The target, CpXC protein from Eubacteriales: MSACITKELSCPGCGAVNKSRMWVEIDASADPEQREQILNETLFCWECPDCGYRAQMVYPCLYHDKERGFLVCLSPAGRTQQVIEAEQRHPALAGLKKRLVLTPAELKEKVMIFESGLNDVALEMVKLALQELTERKQQMKVEKAFFLTQSEELDYLGFSMFLRGEEKPVYQGVRLEVYEKSLRAAERVDFQESGFQLVDSALARTLLEQ

The starting design, a 67-residue minibinder: MDDFFDSDDGKSKLEKLVELVERLFLGFDFRNFSEKELRIFLKIFKKYPGNKELEELIKEAEEILKK

Co-folded model of the target and the binder:
């Protein structure tokens, strides 16, 4: 079920007031354009029609892929009342994954992960281990990292990593055996599907340190 | 098989995973891939038009294949 609201916004650059659409609920099958805008990172980009001023306008957004059985709730302010109400409308069902993300980049990543048929808990374990290795070898902090690609044919799992002080990411990859081992670990740890959960590298660290 | 993380050698599960990652690390150096492998990467990347990171990688792979 898709939901779009219209809101008047004042341009910070010129002061003009224009209506803008906010896609507060997106359905993967009904809203293919908005899915593409998530994946190419344009959905939350705003441009003033009067002067061309550009800004990022991040608002709460619920993304539902009924076919693949996942819900991703983008909420920049975290677990708000709006998130709690969304949980009540989407009770736990067998196979339904619910995730909370805080940024548009994290929304994009979860959609890519779940469309690839991968377990995001296992991927966060692989990502965390790869971050640790990268930080040790380069003696630089990894500020953020994202799933990039997977191929069974190439036996390859790839990530982009943004090092502190660097604008351009480095790309890193591993053989799929790392994912396969992490998947078995994810299946054995004390992680339960429930409401909208933040599944990130901090969770992965907690699960691997049990 | 399931005992990869269960051995009692004093290492945390995270440390065991980091060691596995180091052994199975591949990187993204396209010079180390065959022409066939690069064409498989290109097929995958081109499924996501507008993805800036993948567009950069497409450009890099295509440059190598020109030779």
């Amino acid at each position: 079920m898709s939901a779009c609201i219209t809101k008047e916004l004042s341009c910070p650059g010129c002061g003009a007031v224009n209506k803008s659409r906010m896609w507060v609920e997106i359905d993967a099958s009904a809203d293919p354009e908005q899915r593409e805008q998530i994946l190419n990172e344009t959905l939350f980009c705003w441009e003033c029609p009067d002067c061309g001023y550009r800004a990022q306008m991040v608002y709460p957004c619920l993304y539902h892929d009924k076919e693949r059985g996942f819900l991703v709730c983008l909420s920049p302010a975290g677990r708000t009342q709006q998130v709690i109400e969304a949980e009540q409308r989407h009770p736990a069902l067998a196979g339904l994954k619910k995730r909370l993300v805080l940024t548009p980049a994290e929304l994009k990543e979860k959609v890519m992960i779940f469309e690839s048929g991968l377990n995001d808990v296992a991927l966060e374990m692989v990502k965390l281990a790869l971050q640790e290795l990268t930080e040790r070898k380069q003696q630089m902090k990894v500020e953020k990292a994202f799933f990039l690609t997977q191929s069974e044919e190439l036996d390859y799992l790839g990530f982009s990593m943004f090092l502190r002080g660097e604008e351009k990411p480095v790309y890193q990859g591993v053989r799929l055996e790392v994912y396969e081992k992490s998947l078995r670990a994810a299946e054995r740890v004390d992680f339960q599907e429930s409401g909208f959960q933040l599944v990130d590298s901090a969770l992965a660290r907690t699960l691997l340190e049990q | 098989m399931d005992d990869f993380f269960d051995s009692d050698d004093g290492k945390s599960k995270l440390e065991k995973l980091v060691e596995l990652v180091e052994r199975l690390f591949l990187g993204f150096d396209f010079r180390n891939f065959s022409e066939k492998e690069l064409r498989i990467f290109l097929k995958i990347f081109k499924k996501y038009p507008g993805n800036k990171e993948l567009e950069e990688l497409i450009k890099e792979a295509e440059e190598i294949l020109k030779k």

The site had two main parts. Binder helix 1 lay against a helical face of the target that included L128, A129, L133 and V178, while binder helices 2 and 3 reached strands carrying L148, Y156 and Y171. The binder loop after helix 1 ran along target residues Q172 to R175.

All structures and binding effects here are model predictions, and experiments might show something different. Each candidate was made from the incumbent, the best design so far, and compared with it. Mutated residues always belong to the binder, and the residues they touch to the target.

## Candidate 1: E15R, I40R, N51L, E53I

E15 formed a salt bridge with target R136, I40 rested on E153 and L154, N51 grazed L39, K108 and M112, and E53 lay against Y171. The candidate was predicted to bind far worse.

R40 gained a salt bridge with E153 and I53 reached L148, but R15 had no steady partner. Placing a positive charge near R136 may have been costly, even though binder E22 took over the bridge.

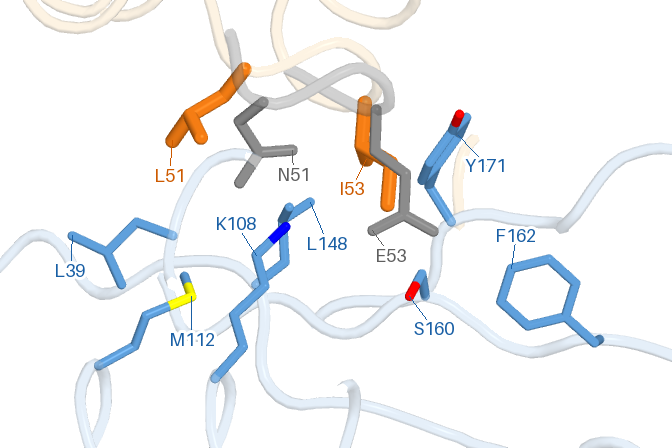
E53I and N51L near target L39, M112, L148 and Y171, with old side chains gray, new ones orange and target residues blue. Only one of the repeated predictions is pictured each time, with dashes for its possible hydrogen bonds; the discussion ignores those that don't recur across predictions.

## Candidate 2: D2E, E22N, E53R, L54A

D2 brushed target R184 and R188, E22 touched L133, and in helix 3, E53 met Y171 and L54 met L148. These mutations were predicted to diminish binding.

N22 hydrogen-bonded to K137 and R53 to Y171, while E2 and A54 made no lasting contact. The new polar bonds may not have repaid the loss of leucine's hydrophobic packing.

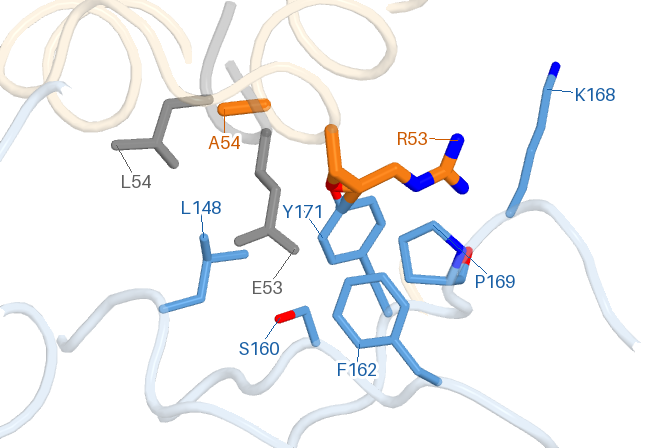
E53R and L54A beside target L148 and Y171.

## Candidate 3: E22L, L24F, G50N, E53M

E22 sat on target L133, G50 skimmed N40, and E53 touched Y171. L24, at the end of helix 1, contacted R175, E177 and V178, with a backbone hydrogen bond to R175. This was a much poorer predicted binder.

The new residues kept those partners, and M53 added S160 and F162. Binder V21 lost V178, perhaps displaced by the bulky F24, but the contacts hardly explain so large a drop.

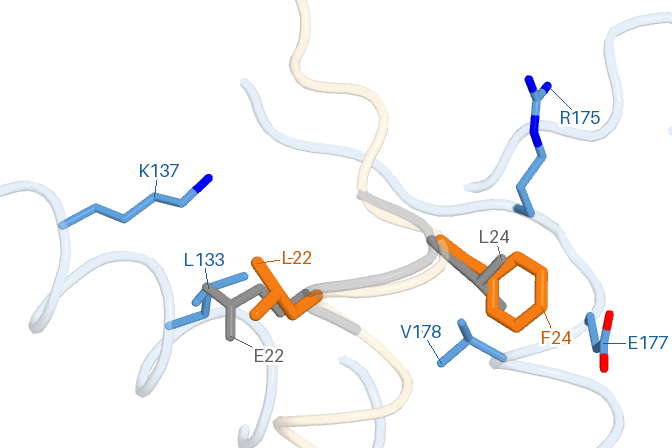
L24F and E22L with target L133, R175, E177 and V178.

## Candidate 4: V21A, I40L, Y48N, N51V

V21 nestled against target A129, L130 and V178, and I40 against E153 and L154. Loop residues Y48 and N51 lightly touched L39 and its surroundings. Predicted binding was about the same, so the incumbent stayed.

A21 made only faint contact, L40 kept L154 and N48 lost touch, while V51 settled on L39 and M112. Gains and losses may have balanced.

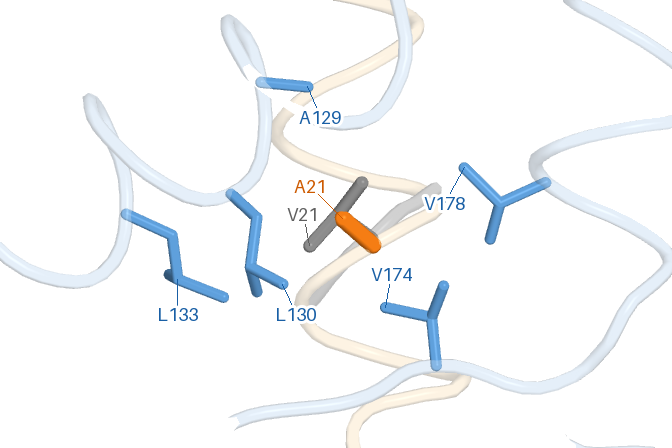
V21A among target A129, L130, L133 and V178.

## Candidate 5: D2P, L20F, F25Y, L57F

D2 grazed target R184 and R188, L20 touched V178 and K181, F25 covered L130, L133 and Q172, and L57 met Y171. Together the mutations were predicted to diminish binding.

F20 added E177, Y25 hydrogen-bonded to Q172, and F57 kept Y171. P2 had no partner, and binder F5 slipped off K181. A disturbed N-terminal loop is one possible cause.

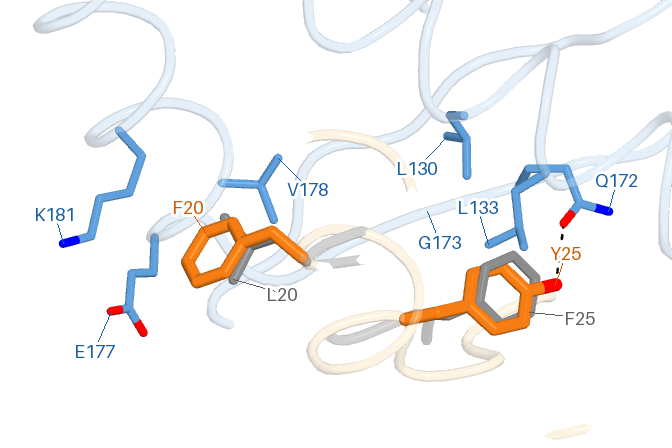
F25Y and L20F near target L133, Q172, V178 and K181.

## Candidate 6: V21A, L24A, K52P, E60M

V21 contacted target A129, L130 and V178, and L24 contacted R175, E177 and V178. Neither K52 nor E60, both in helix 3, had a steady partner. The candidate was predicted to bind better and became the incumbent, carrying all four mutations forward.

A21 touched the target only lightly, and A24 kept the backbone bond to R175. Binder L17 now reached V178 and L20 reached E177, suggesting that smaller side chains let helix 1 settle differently. P52, whose rigid ring suits the start of a helix, packed against target N40 and E41, while M60 stayed clear. The credit cannot be assigned to any one mutation.

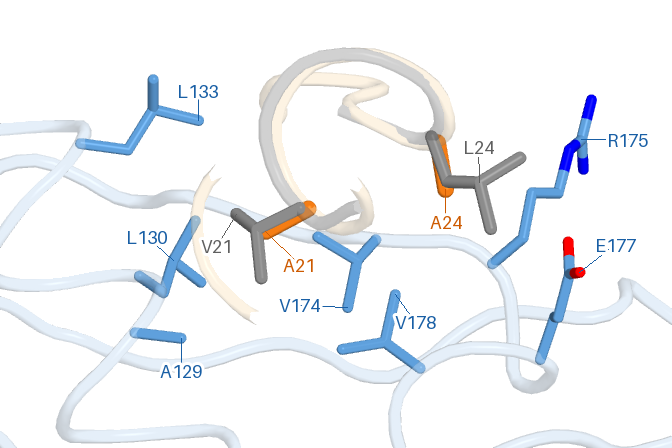
L24A and V21A facing target A129, L130, R175 and V178.

## Candidate 7: E22D, F25N

E22 leaned on target L133, and F25 on L130, L133 and Q172. Predicted binding showed no real change.

D22 added a salt bridge with K137, and N25 traded hydrophobic packing for a hydrogen bond to Q172. Position 25 apparently did not need a ring, at least with these polar contacts available.

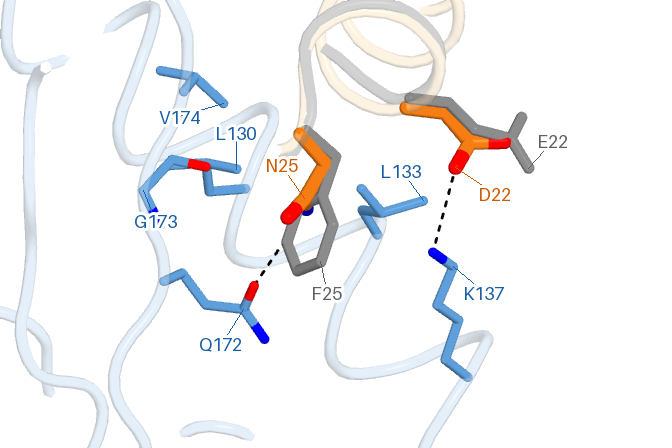
F25N and E22D beside target L133, K137 and Q172.

## Candidate 8: L14A, L57A

L14 in helix 1 packed against target L128 and L208, and L57 in helix 3 against L148 and Y171. The result was a poorer predicted binder.

A14 kept only L208, A57 just grazed Y171, and the bridge from binder E15 to R136 disappeared. Alanine was probably too short to cover one or both hydrophobic patches.

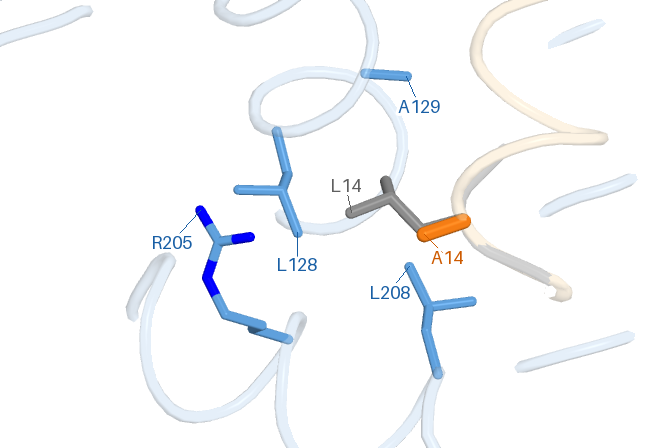
L14A next to target L128 and L208.

## Candidate 9: K13E, L14M, F28I, F45L

K13 touched target L208, L14 touched L128 and L208, F28 lay on Y156 and Y171, and F45 met T149. Binding was predicted to be far worse.

I28 left both tyrosines for Q172, M14 lost L208, and E13 and L45 barely reached their partners. Losing the aromatic packing at position 28 may have contributed, but all four positions gave something up.

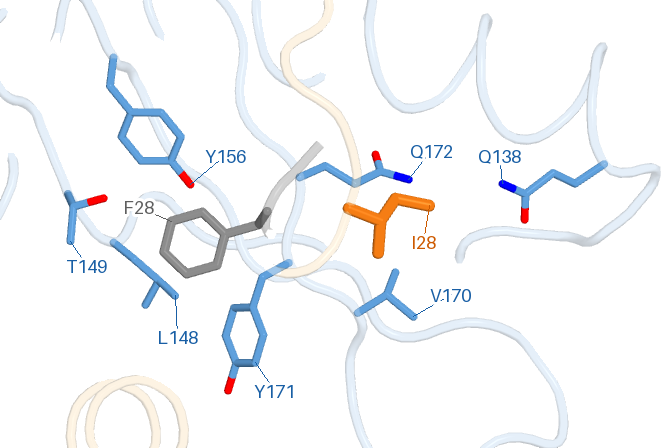
F28I near target Y156, Y171 and Q172.

## Candidate 10: F4E, L14W, E15D, F41Y

F4 rested on target K181, L14 on L128 and L208, and F41 on L154 and Y156, while E15 paired with R136. The candidate was predicted to bind worse.

W14 spread onto A129 and E132 and Y41 kept its partners, but E4 and D15 held none. Aspartate retains glutamate's charge, yet was probably too short to reach R136.

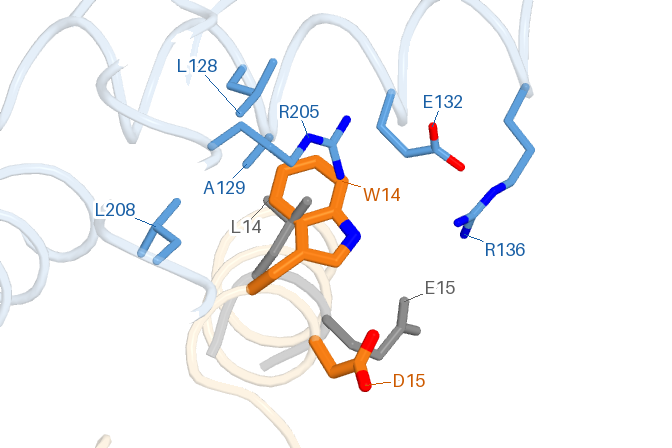
L14W and E15D with target L128, E132, R136 and L208.

## Candidate 11: A21G, F25Y, F45Y, G50A

A21 brushed target A129, L133, V174 and V178, F25 covered L130, L133 and Q172, F45 touched T149, and G50 skimmed N40. This set was predicted to diminish binding.

Y25 hydrogen-bonded to Q172, and Y45 to T149, Q150 and Y156. However, binder L17 lost A129 and V178. Glycine tends to destabilize helices, so G21 may have loosened helix 1.

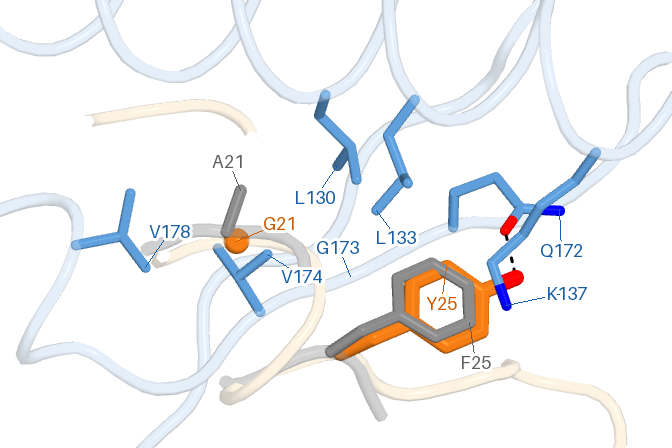
F25Y and A21G near target L130, L133, Q172 and V178.

## Candidate 12: A21L, F45Q

A21 sat lightly on the target surface around A129 and V178, and F45 packed against T149. The pair made a poorer predicted binder.

L21 pressed on A129, L130, L133, V174 and V178, and Q45 hydrogen-bonded to T149 and Y156. Meanwhile binder L26 lost V174 and F41 lost L154. Leucine may have crowded its neighbours, or burying a polar glutamine may have cost more than its bonds returned.

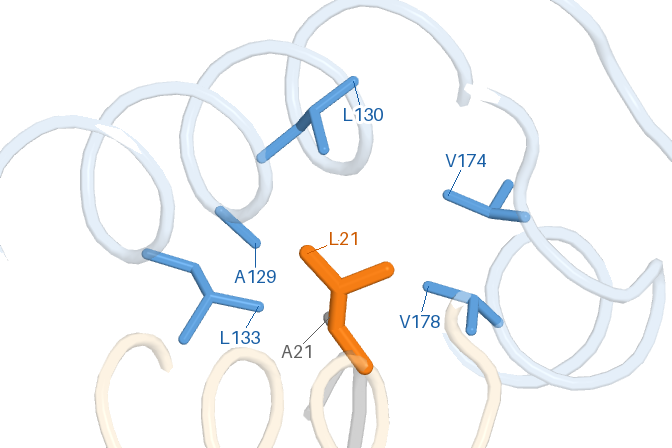
A21L among target A129, L130, L133, V174 and V178.

## Candidate 13: F25L, F28M

Both rings belonged to the loop after helix 1, F25 touching target L130, L133 and Q172, and F28 touching Y156 and Y171. Predicted binding held about level.

L25 kept L133 and Q172, and M28 stayed on both tyrosines. A flexible methionine seemed able to stand in for the ring where the branched isoleucine had not.

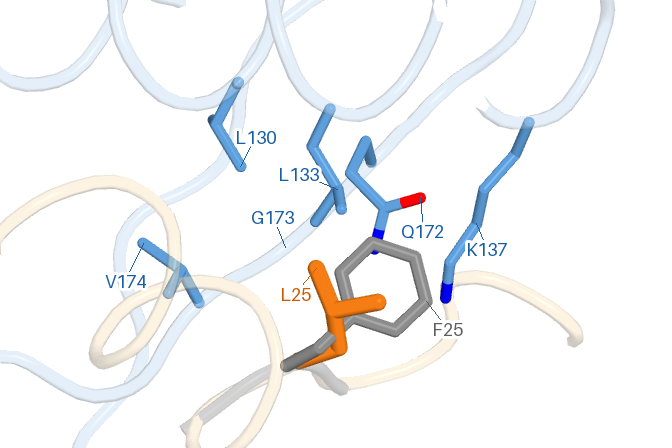
F25L beside target L130, L133 and Q172.

## Candidate 14: A24L, I40E

A24 touched target R175 and bonded to its backbone, while I40 lay on E153 and L154. The candidate was predicted to bind about as well as the incumbent.

L24 regained E177 and V178, and E40 kept its packing despite the like charge of E153. Both positions appeared tolerant, which hints that L24A was not the main source of the earlier gain.

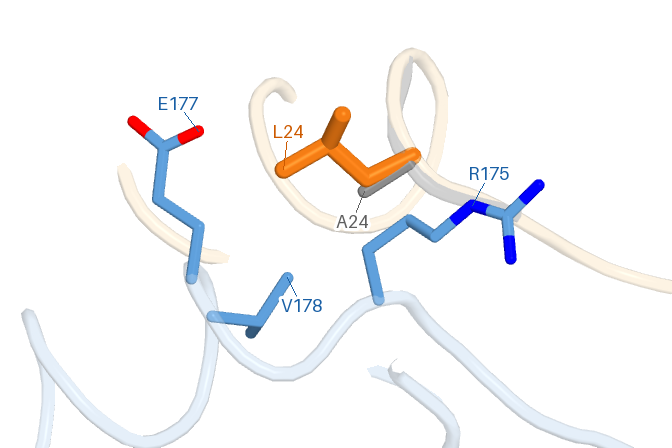
A24L facing target R175, E177 and V178.

## Candidate 15: F25Y, L26D

F25 contacted target L130, L133 and Q172. L26 contacted Y156, V174 and R175, with a backbone hydrogen bond to G173. Predicted binding was essentially unchanged.

Y25 again hydrogen-bonded to Q172. D26 lost V174 but kept the backbone bond and formed a salt bridge with R175, which plausibly compensated.

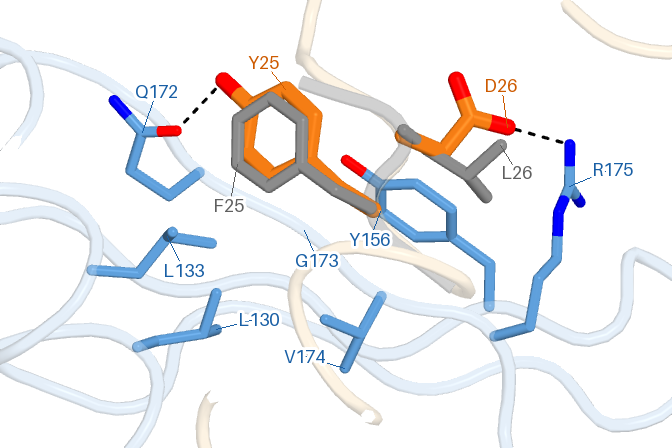
F25Y and L26D along target Y156, Q172, G173 and R175.

## Candidate 16: A21V, E22F

A21 grazed target A129, L133, V174 and V178, and E22 touched L133. The mutations were predicted to diminish binding.

V21 packed on A129, L130 and V178, and F22 on L133 and K137. Binder L17 lost V178 and L20 lost E177, the very contacts that had appeared in candidate 6. That fits the idea that a small residue at 21 helps seat the helix, although F22 could share the blame.

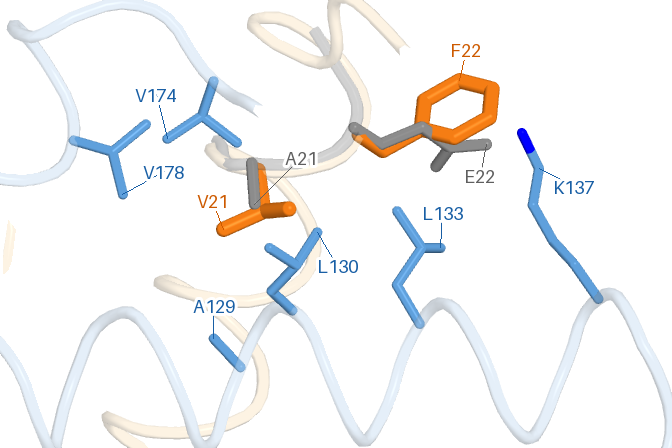
A21V and E22F near target A129, L133, K137 and V178.

## Candidate 17: F25M, L26F

F25 lay on target L130, L133 and Q172, and L26 on Y156, V174 and R175, with its backbone bonded to G173. These mutations were predicted to boost binding, and both passed into the new incumbent.

M25 kept L133 and Q172. F26 retained leucine's contacts, added packing on G173 and made a backbone hydrogen bond to Q172. Binder F28 also spread onto G158, Q172 and G173. Glycines leave a strand surface open to flat rings, so F26 is a plausible driver, though it was never tested without M25.

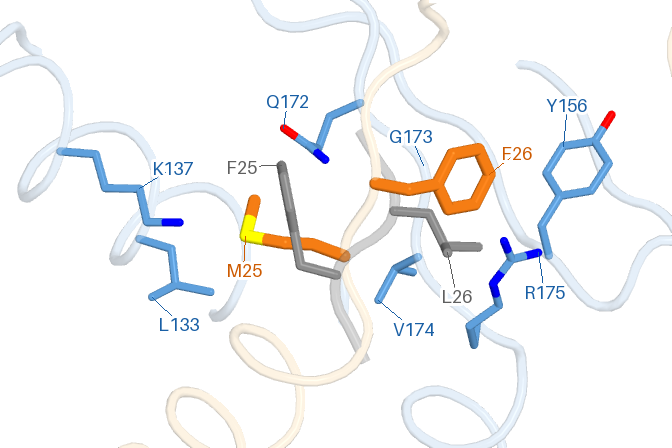
L26F and F25M against target L133, Y156, Q172, G173 and R175.

## The final design

The best design overall was candidate 17: MDDFFDSDDGKSKLEKLVELAERAMFGFDFRNFSEKELRIFLKIFKKYPGNPELEELIKMAEEILKK

It carried V21A, L24A, F25M, L26F, K52P and E60M. It was predicted to bind far better than the start, and its modelled interface was confident.

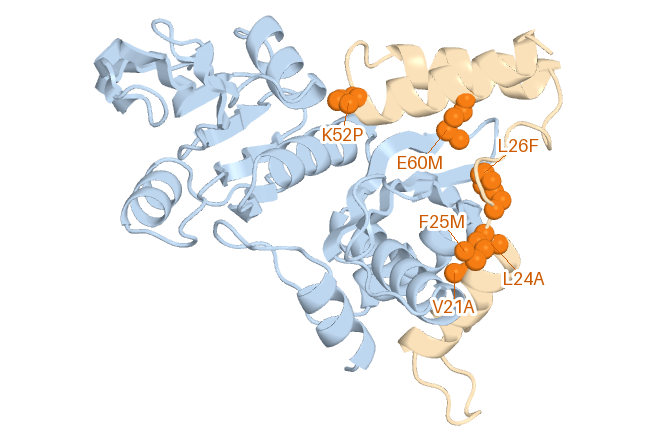
The final complex, with the target pale blue, the binder pale orange and side chains that differ from the start as orange spheres.

## What this target wants

The predictions favored a hydrophobic helix 1, with leucines at binder positions 14, 17 and 20 covering target L128, L208 and V178, and a glutamate at 15 long enough to reach R136. Position 21 did best as alanine. Candidates that replaced that alanine with glycine, valine or leucine all fared worse, though always alongside other mutations.

In the loop, they favored backbone hydrogen bonds from binder 24 and 26 to target R175 and G173, phenylalanine at 26 paired with methionine at 25, and phenylalanine or methionine at 28 against Y156 and Y171. Positions 25 and 40 accepted varied chemistry. Further along, the best design kept F45 on T149, P52 on target N40 and E41, and L54 and L57 on L148 and Y171.

The predictions argued against reversing or shortening the acid at 15, trimming the contact leucines at 14, 54 or 57 to alanine, and replacing F45, although these too were tested only in combination. Extra hydrogen bonds or bulk did not reliably improve predicted binding, especially when existing packing was lost.